The target is an HNH endonuclease, or possibly one domain of it: MYKILNAQKTAANRLGVTIKPSRLKNKKLDVFKKGVKVASIGDIRYNDFHIYRKLEREGKVPKGTANERRNLYKLRHNQECRAKGTPGFYACNILW

The starting binder is a nanobody: QVQLQESGGGLVQAGGSLRLSCTTSGFTFRLYVMSWFRQAPGEEREFVGEIGASGRLTRYADSVKGRFTISRDNAKNTFYLQMNSLKTEDTAVYYCAREELLGVSPGWLEAYDPWGQGTQVTVSS

Predicted starting complex, target first:
């Protein structure tokens, strides 16, 4: 089960949504707006910004890796990150 | 269209050095983390190391730390593996690979696409 951080809850709240661990077996989070599920985001097979921060603390990747991967994600996925209300928008702003 | 081509492999004596290159085309190279892998006969491909998009962040398998160095030249769409103090255990086919999916750990081979064709490195005693 994917562990939700307080920073992720704060990011979701700023977007007007709430988050819970996903009921879908290969997804990280379910996103709810006004009590209705609007997206399931994040493939559990892959890291995200917060997982990279954990890996940095564990010494498994160099410090700075999380920031670099976030910047690359946002550069490569620019359109999805700005498409409000889509799964890509929530993934970009909550997981990255 | 996306292509990776390794070069610089060969036969070298133990204790020697060799420099591999991976030349790329068909994508915006400066936006990608790039990796070296190797495969000895009868074994699975193993992670050797990676280099971040800017070239400032590198990471190496424990077996090669201190002996191997990865660098990149984003103007030439090329990255390199400098191998020093070579051992017979380093004998393998060396592959370069593009990390397509940003959320991967080393060893998740499905996250790399494409791969180069490989270049043979043989370290004799």
């Amino acid at each position: 089960m994917y562990k939700i951080l307080n920073a992720q809850k704060t990011a979701a709240n700023r977007l007007g949504v709430t988050i819970k661990p996903s009921r879908l077996k290969n997804k990280k989070l379910d996103v709810f707006k006004k009590g209705v599920k609007v997206a399931s985001i994040g493939d559990i097979r892959y890291n995200d910004f917060h997982i990279y921060r954990k890996l940095e603390r564990e010494g498994k990747v160099p410090k700075g890796t999380a920031n670099e991967r976030r910047n690359l994600y946002k550069l490569r996925h620019n359109q999805e990150c700005r498409a409000k209300g889509t799964p890509g928008f929530y993934a970009c702003n909550i997981l990255w | 269209q996306v292509q990776l081509q390794e070069s610089g492999g060969g036969l070298v004596q133990a204790g020697g050095s060799l420099r591999l290159s991976c030349t790329t085309s068909g994508f915006t190279f400066r936006l990608y983390v790039m990796s070296w892998f190797r495969q000895a006969p009868g074994e699975e491909r193993e992670f050797v190391g990676e280099i971040g998009a800017s070239g400032r962040l590198t990471r190496y398998a424990d077996s090669v730390k201190g002996r191997f160095t990865i660098s990149r030249d984003n103007a030439k769409n090329t990255f390199y593996l400098q191998m020093n103090s070579l051992k017979t255990e380093d004998t393998a086919v060396y592959y370069c690979a593009r990390e397509e999916l940003l959320g991967v750990s080393p060893g998740w081979l499905e996250a790399y696409d494409p791969w180069g064709q490989g270049t043979q490195v043989t370290v004799s005693s």

Numbering runs sequentially along each chain, without an antibody scheme. The target's site combines a helical face, including Glu68, Arg69, Leu72, Tyr73 and Arg76, with a loop carrying Arg45, Tyr46 and Asn47. All structures and shifts in binding described here are computed, not measured. Each trial alters the baseline, the best binder so far.

Problem: What are E50D, G52I and S105I together likely to do to binding?

Solution: Likely very little, so the baseline stays. Ile52 rests against target Glu68, but the shorter Asp50 loses the salt bridge to target Arg69, and Ile105 makes no lasting contact. Gain and loss may cancel.

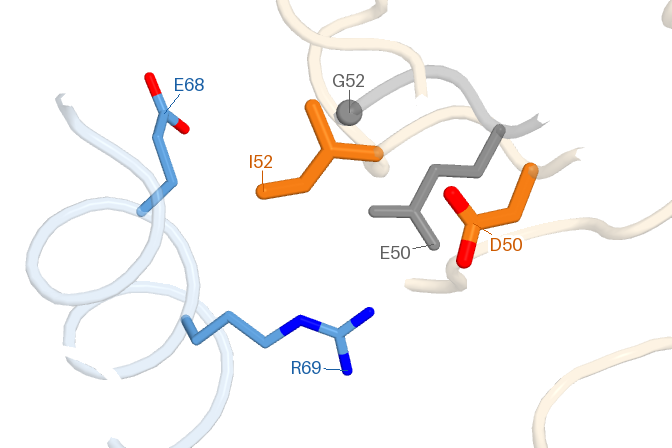
G52I and E50D beside target Glu68 and Arg69, with old side chains gray, new ones orange and target residues blue. In every panel, a dashed line is a polar contact in that particular model; only those that persist from model to model count as bonds in the text.

Problem: Do L57I, L102D and S105Y loosen the binder's hold?

Solution: Yes, the predicted hold is reduced. Binder Leu102 lies against target Leu72, Tyr73 and Arg76, where burying an aspartate is plausibly costly. The variant cannot be placed reliably, so its contacts are unknown.

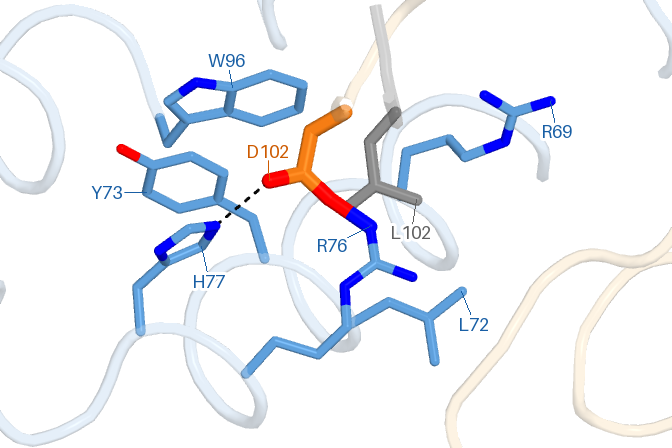
L102D among target Leu72, Tyr73 and Arg76.

Problem: Would a variant with L31Y, E99L and L102Q be preferred over the baseline?

Solution: No, the baseline is predicted to bind far better. Leu99 cannot keep Glu99's salt bridge to target Arg69, Gln102 makes a hydrophobic position polar, and Tyr31 adds bulk where leucine meets target Leu75 and Arg76. Without a trustworthy pose, each remains a suspect.

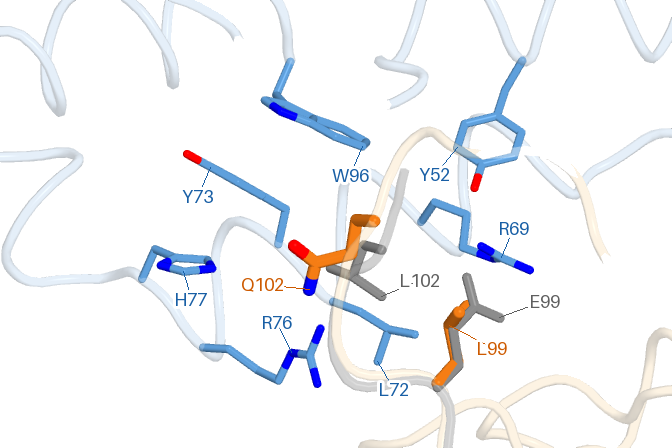
L102Q and E99L, overlaid on the baseline's pose, near target Arg69, Leu72 and Tyr73.

Problem: Is the version with L31K and L102E a better binder than the baseline?

Solution: No, it is predicted to be poorer. Its placement is uncertain, but Lys31 may repel target Arg76, while Glu102 replaces a well-packed leucine with a charge that prefers water.

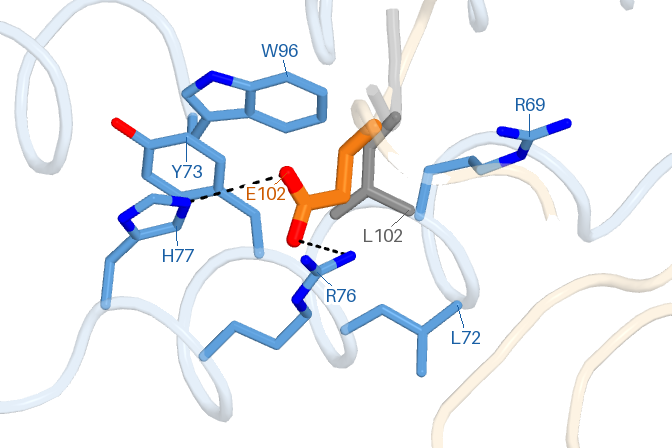
L102E with target Leu72, Tyr73 and Arg76.

Problem: Do L101Y and S105P strengthen or weaken the complex?

Solution: They strengthen the modelled complex, and both enter the baseline. Tyr101 meets target Tyr46 as leucine does, perhaps benefiting from its broad ring. Ser105 only grazes target Asn47, and Pro105 only grazes target Arg45, so any help from proline may come from stiffening CDR3.

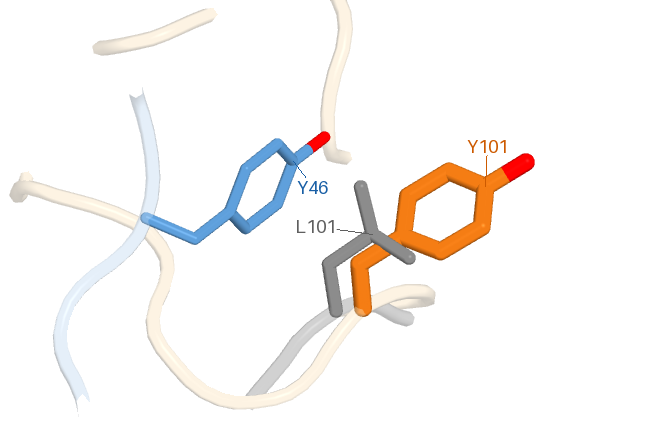
L101Y beside target Tyr46.

Problem: What are E100W and V104I likely to do to binding?

Solution: Likely diminish it. Trp100 keeps the backbone hydrogen bond to target Arg76, and Ile104 engages target Tyr46 and Tyr52 more closely than valine. However, binder Val33 leaves target Arg69 and binder Ser54 loses its backbone bond to target Glu68, suggesting that the added bulk shifts the fit.

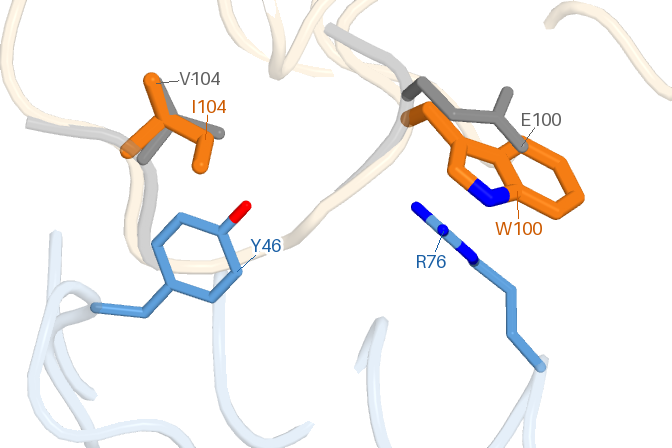
V104I and E100W with target Tyr46 and Arg76.

Problem: Do V33E and G103Q reduce how well the binder holds on?

Solution: Yes, the computed hold is much weaker. Glu33 turns packing against target Arg69 into a salt bridge, but approaches the like-charged target Glu68. Gln103 leans on target Tyr46, which binder Tyr101 no longer packs against. Repulsion and crowding may both contribute.

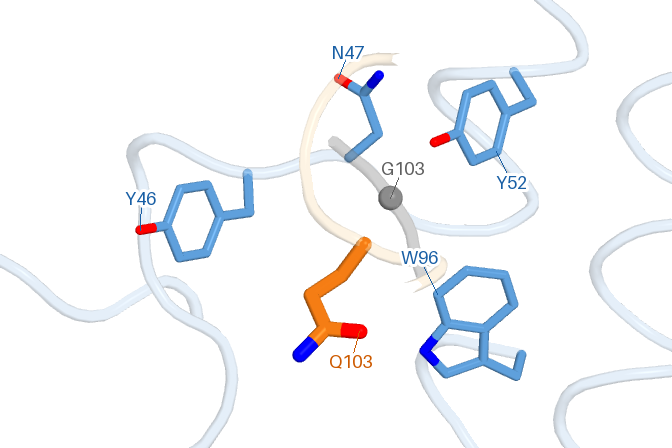
G103Q near target Tyr46, Asn47, Tyr52 and Trp96.

Problem: Would the G52N variant be preferred for engaging the target?

Solution: No, the baseline is expected to bind better. Asparagine, like glycine, hardly reaches target Glu68. Yet binder Glu50 and Val33 lose their grip on target Arg69, and binder Ala53 leaves target Leu72. This single change seems to act by unsettling its neighbours.

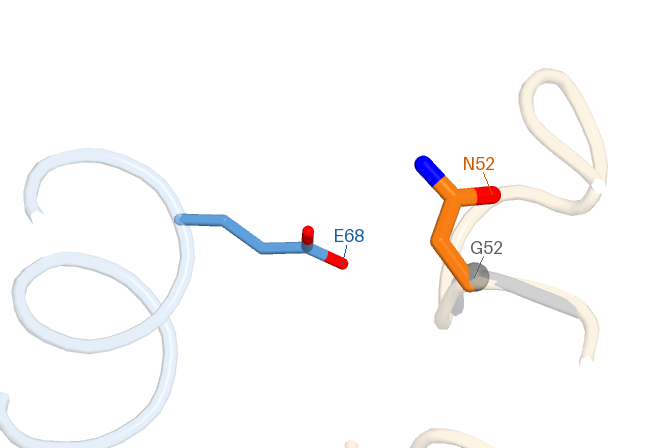
G52N near target Glu68, with the old binder overlaid on the new pose.

Problem: Is the version with L102V and G103Q a better binder?

Solution: No, it is predicted to be far poorer, with no dependable pose. Valine may fill leucine's place against the target helix badly, and glutamine may distort the turn where binder Gly103 bonds to target Asn47 and Tyr52.

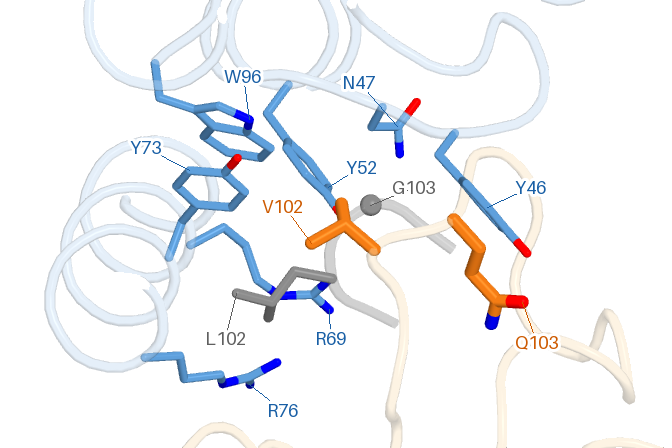
L102V and G103Q with target Asn47, Tyr52, Tyr73 and Arg76.

Problem: Does W108L strengthen or weaken the complex?

Solution: It is predicted to strengthen it, and joins the baseline. Tryptophan packs against target Arg45, whereas leucine reaches both Arg45 and Tyr46. Binder Glu110 also gains a salt bridge to that arginine, and binder Ala111 settles on that tyrosine. The smaller side chain apparently lets CDR3 sit closer.

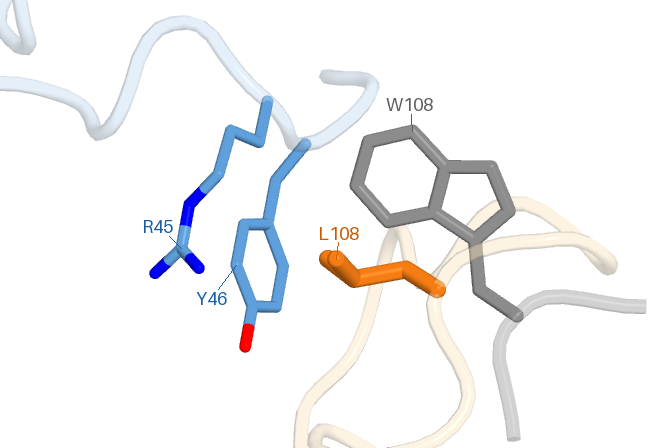
W108L beside target Arg45 and Tyr46.

Problem: What are Y101H, L108D and A111W likely to do to binding?

Solution: Likely diminish it greatly. Trp111 adds a hydrogen bond to target Tyr46, but His101 no longer rests on that ring, and Asp108 gives up leucine's contacts with the target loop. The lost packing probably outweighs the new bond.

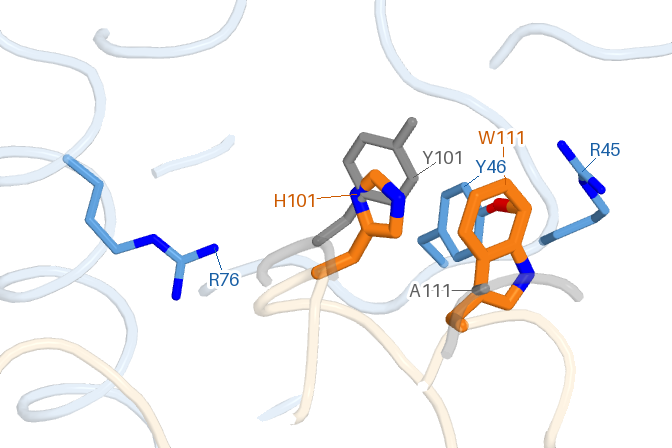
Y101H and A111W with target Arg45, Tyr46 and Arg76.

Problem: Do L31E and P105A loosen the hold on the target?

Solution: Yes, the predicted hold falls sharply. Glu31 trades leucine's packing against target Arg76 for a backbone bond to it and contact with target Leu75. Ala105 stays peripheral, while binder Arg59 loses its bond to target Lys60 and binder Val104 leaves target Tyr46. These contacts do not fully explain so large a drop.

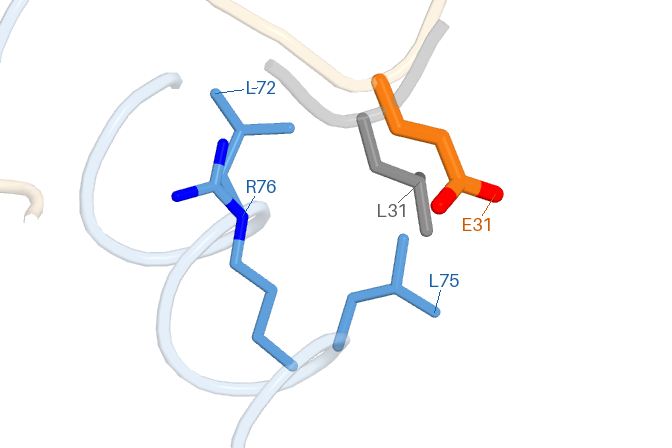
L31E near target Leu72, Leu75 and Arg76.

Problem: Would a variant with G52I and Y101M be preferred over the baseline?

Solution: No, their predicted binding is about equal, and the baseline stays. Met101 takes over tyrosine's packing against target Tyr46. Ile52 adds contact with target Glu68, perhaps offset by hydrogen bonds lost at binder Ser54, Arg59 and Gly103.

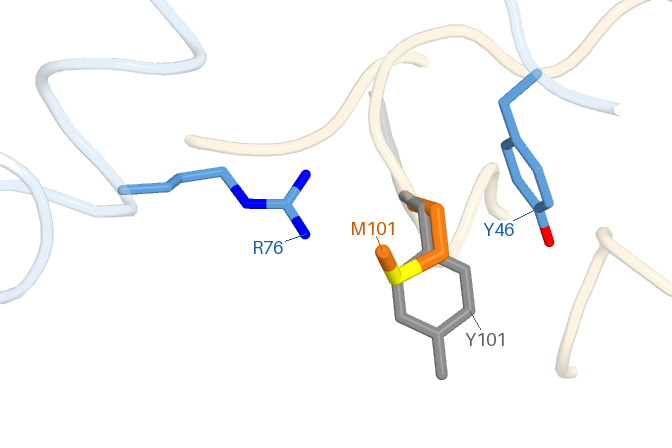
Y101M with target Tyr46 and Arg76.

Problem: Is the version with S54H and G103S the better binder?

Solution: No, it is computed to be much poorer. His54 forfeits serine's hydrogen bonds to target Glu68. Ser103 keeps the backbone bond to target Asn47 and touches target Trp96, but loses the bond to target Tyr52. Either change could be responsible.

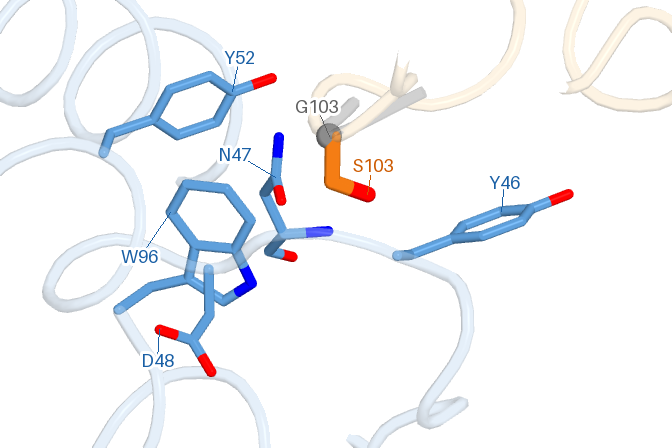
G103S among target Asn47, Tyr52 and Trp96.

Problem: Do L57I, E99A and P105S strengthen or weaken the complex?

Solution: They strengthen the modelled complex, and all are carried forward. Ile57 adds target Pro62 to leucine's contacts with target Gly64 and Glu68. Binder Glu99 and Pro105 only brush the target in this baseline, so replacing them probably costs little. Binder Leu102 also gains backbone bonds to target Tyr52 and Arg69, although poorer variants show those too.

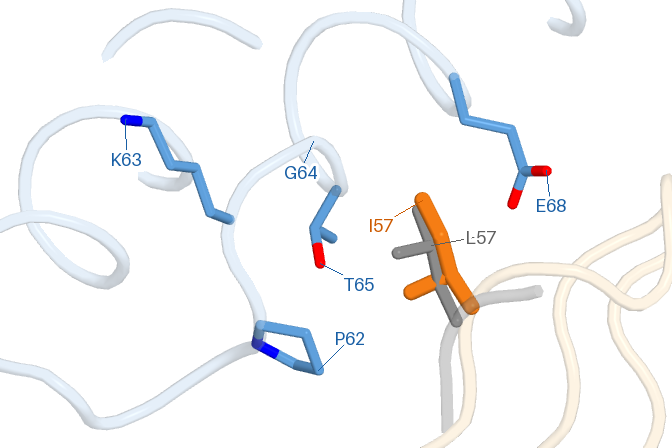
L57I beside target Pro62, Gly64 and Glu68.

Problem: What are Y101E and L102P likely to do to binding?

Solution: Likely enhance it, and both are kept. Glu101 still lies against target Tyr46 and adds a hydrogen bond to target His77. Pro102 gives up packing against target Arg76 but retains it with Arg69, Leu72 and Tyr73, along with its backbone bonds. Its nonpolar ring may hold CDR3 in a suitable shape, though neither change is tested alone.

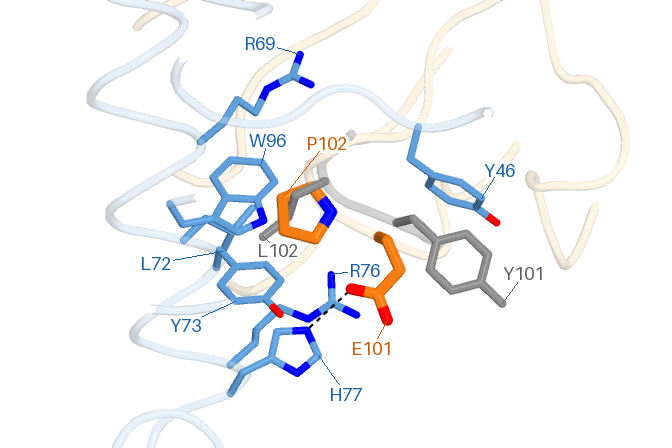
L102P and Y101E with target Tyr46, Arg69, Leu72, Tyr73 and His77.

The best design overall carries L57I, E99A, L101E, L102P and W108L, and is predicted to bind far better than the start, with a confidently modelled interface: QVQLQESGGGLVQAGGSLRLSCTTSGFTFRLYVMSWFRQAPGEEREFVGEIGASGRITRYADSVKGRFTISRDNAKNTFYLQMNSLKTEDTAVYYCARAEEPGVSPGLLEAYDPWGQGTQVTVSS

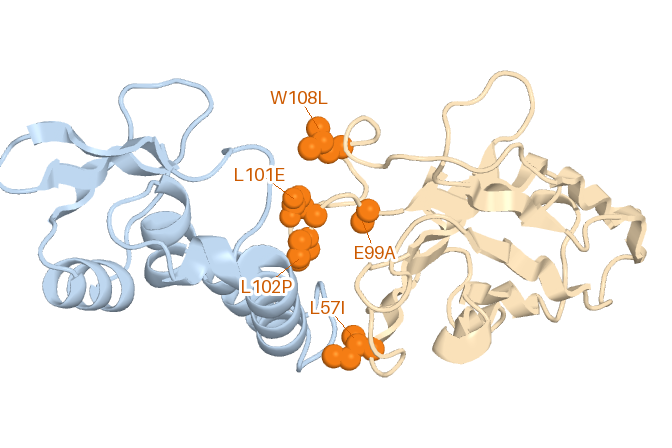
The final complex, with the target pale blue, the binder pale orange and side chains that differ from the start as orange spheres.

Against the target's helical face, the predictions favor a nonpolar residue at binder position 102, proline or leucine, followed by Gly103, whose backbone pairs with target Asn47. Binder Leu31 and Tyr32 cover target Arg76, while binder Val33 and the acidic Glu50 hold target Arg69. Target Glu68 suits a small hydrogen-bonding side chain at binder position 54 and an aliphatic one at 57.

At the target's loop, they favor surrounding Tyr46 with binder Val104, Leu108, Ala111 and a residue at 101 that can pack against it, even glutamate, while binder Glu110 pairs with target Arg45. They disfavor asparagine at binder position 52 and bulky tryptophan at 108. Charges at 31, acids at 33 or 108, polar side chains at 102 and replacements for Gly103 also look best avoided, although that evidence comes only from combined changes.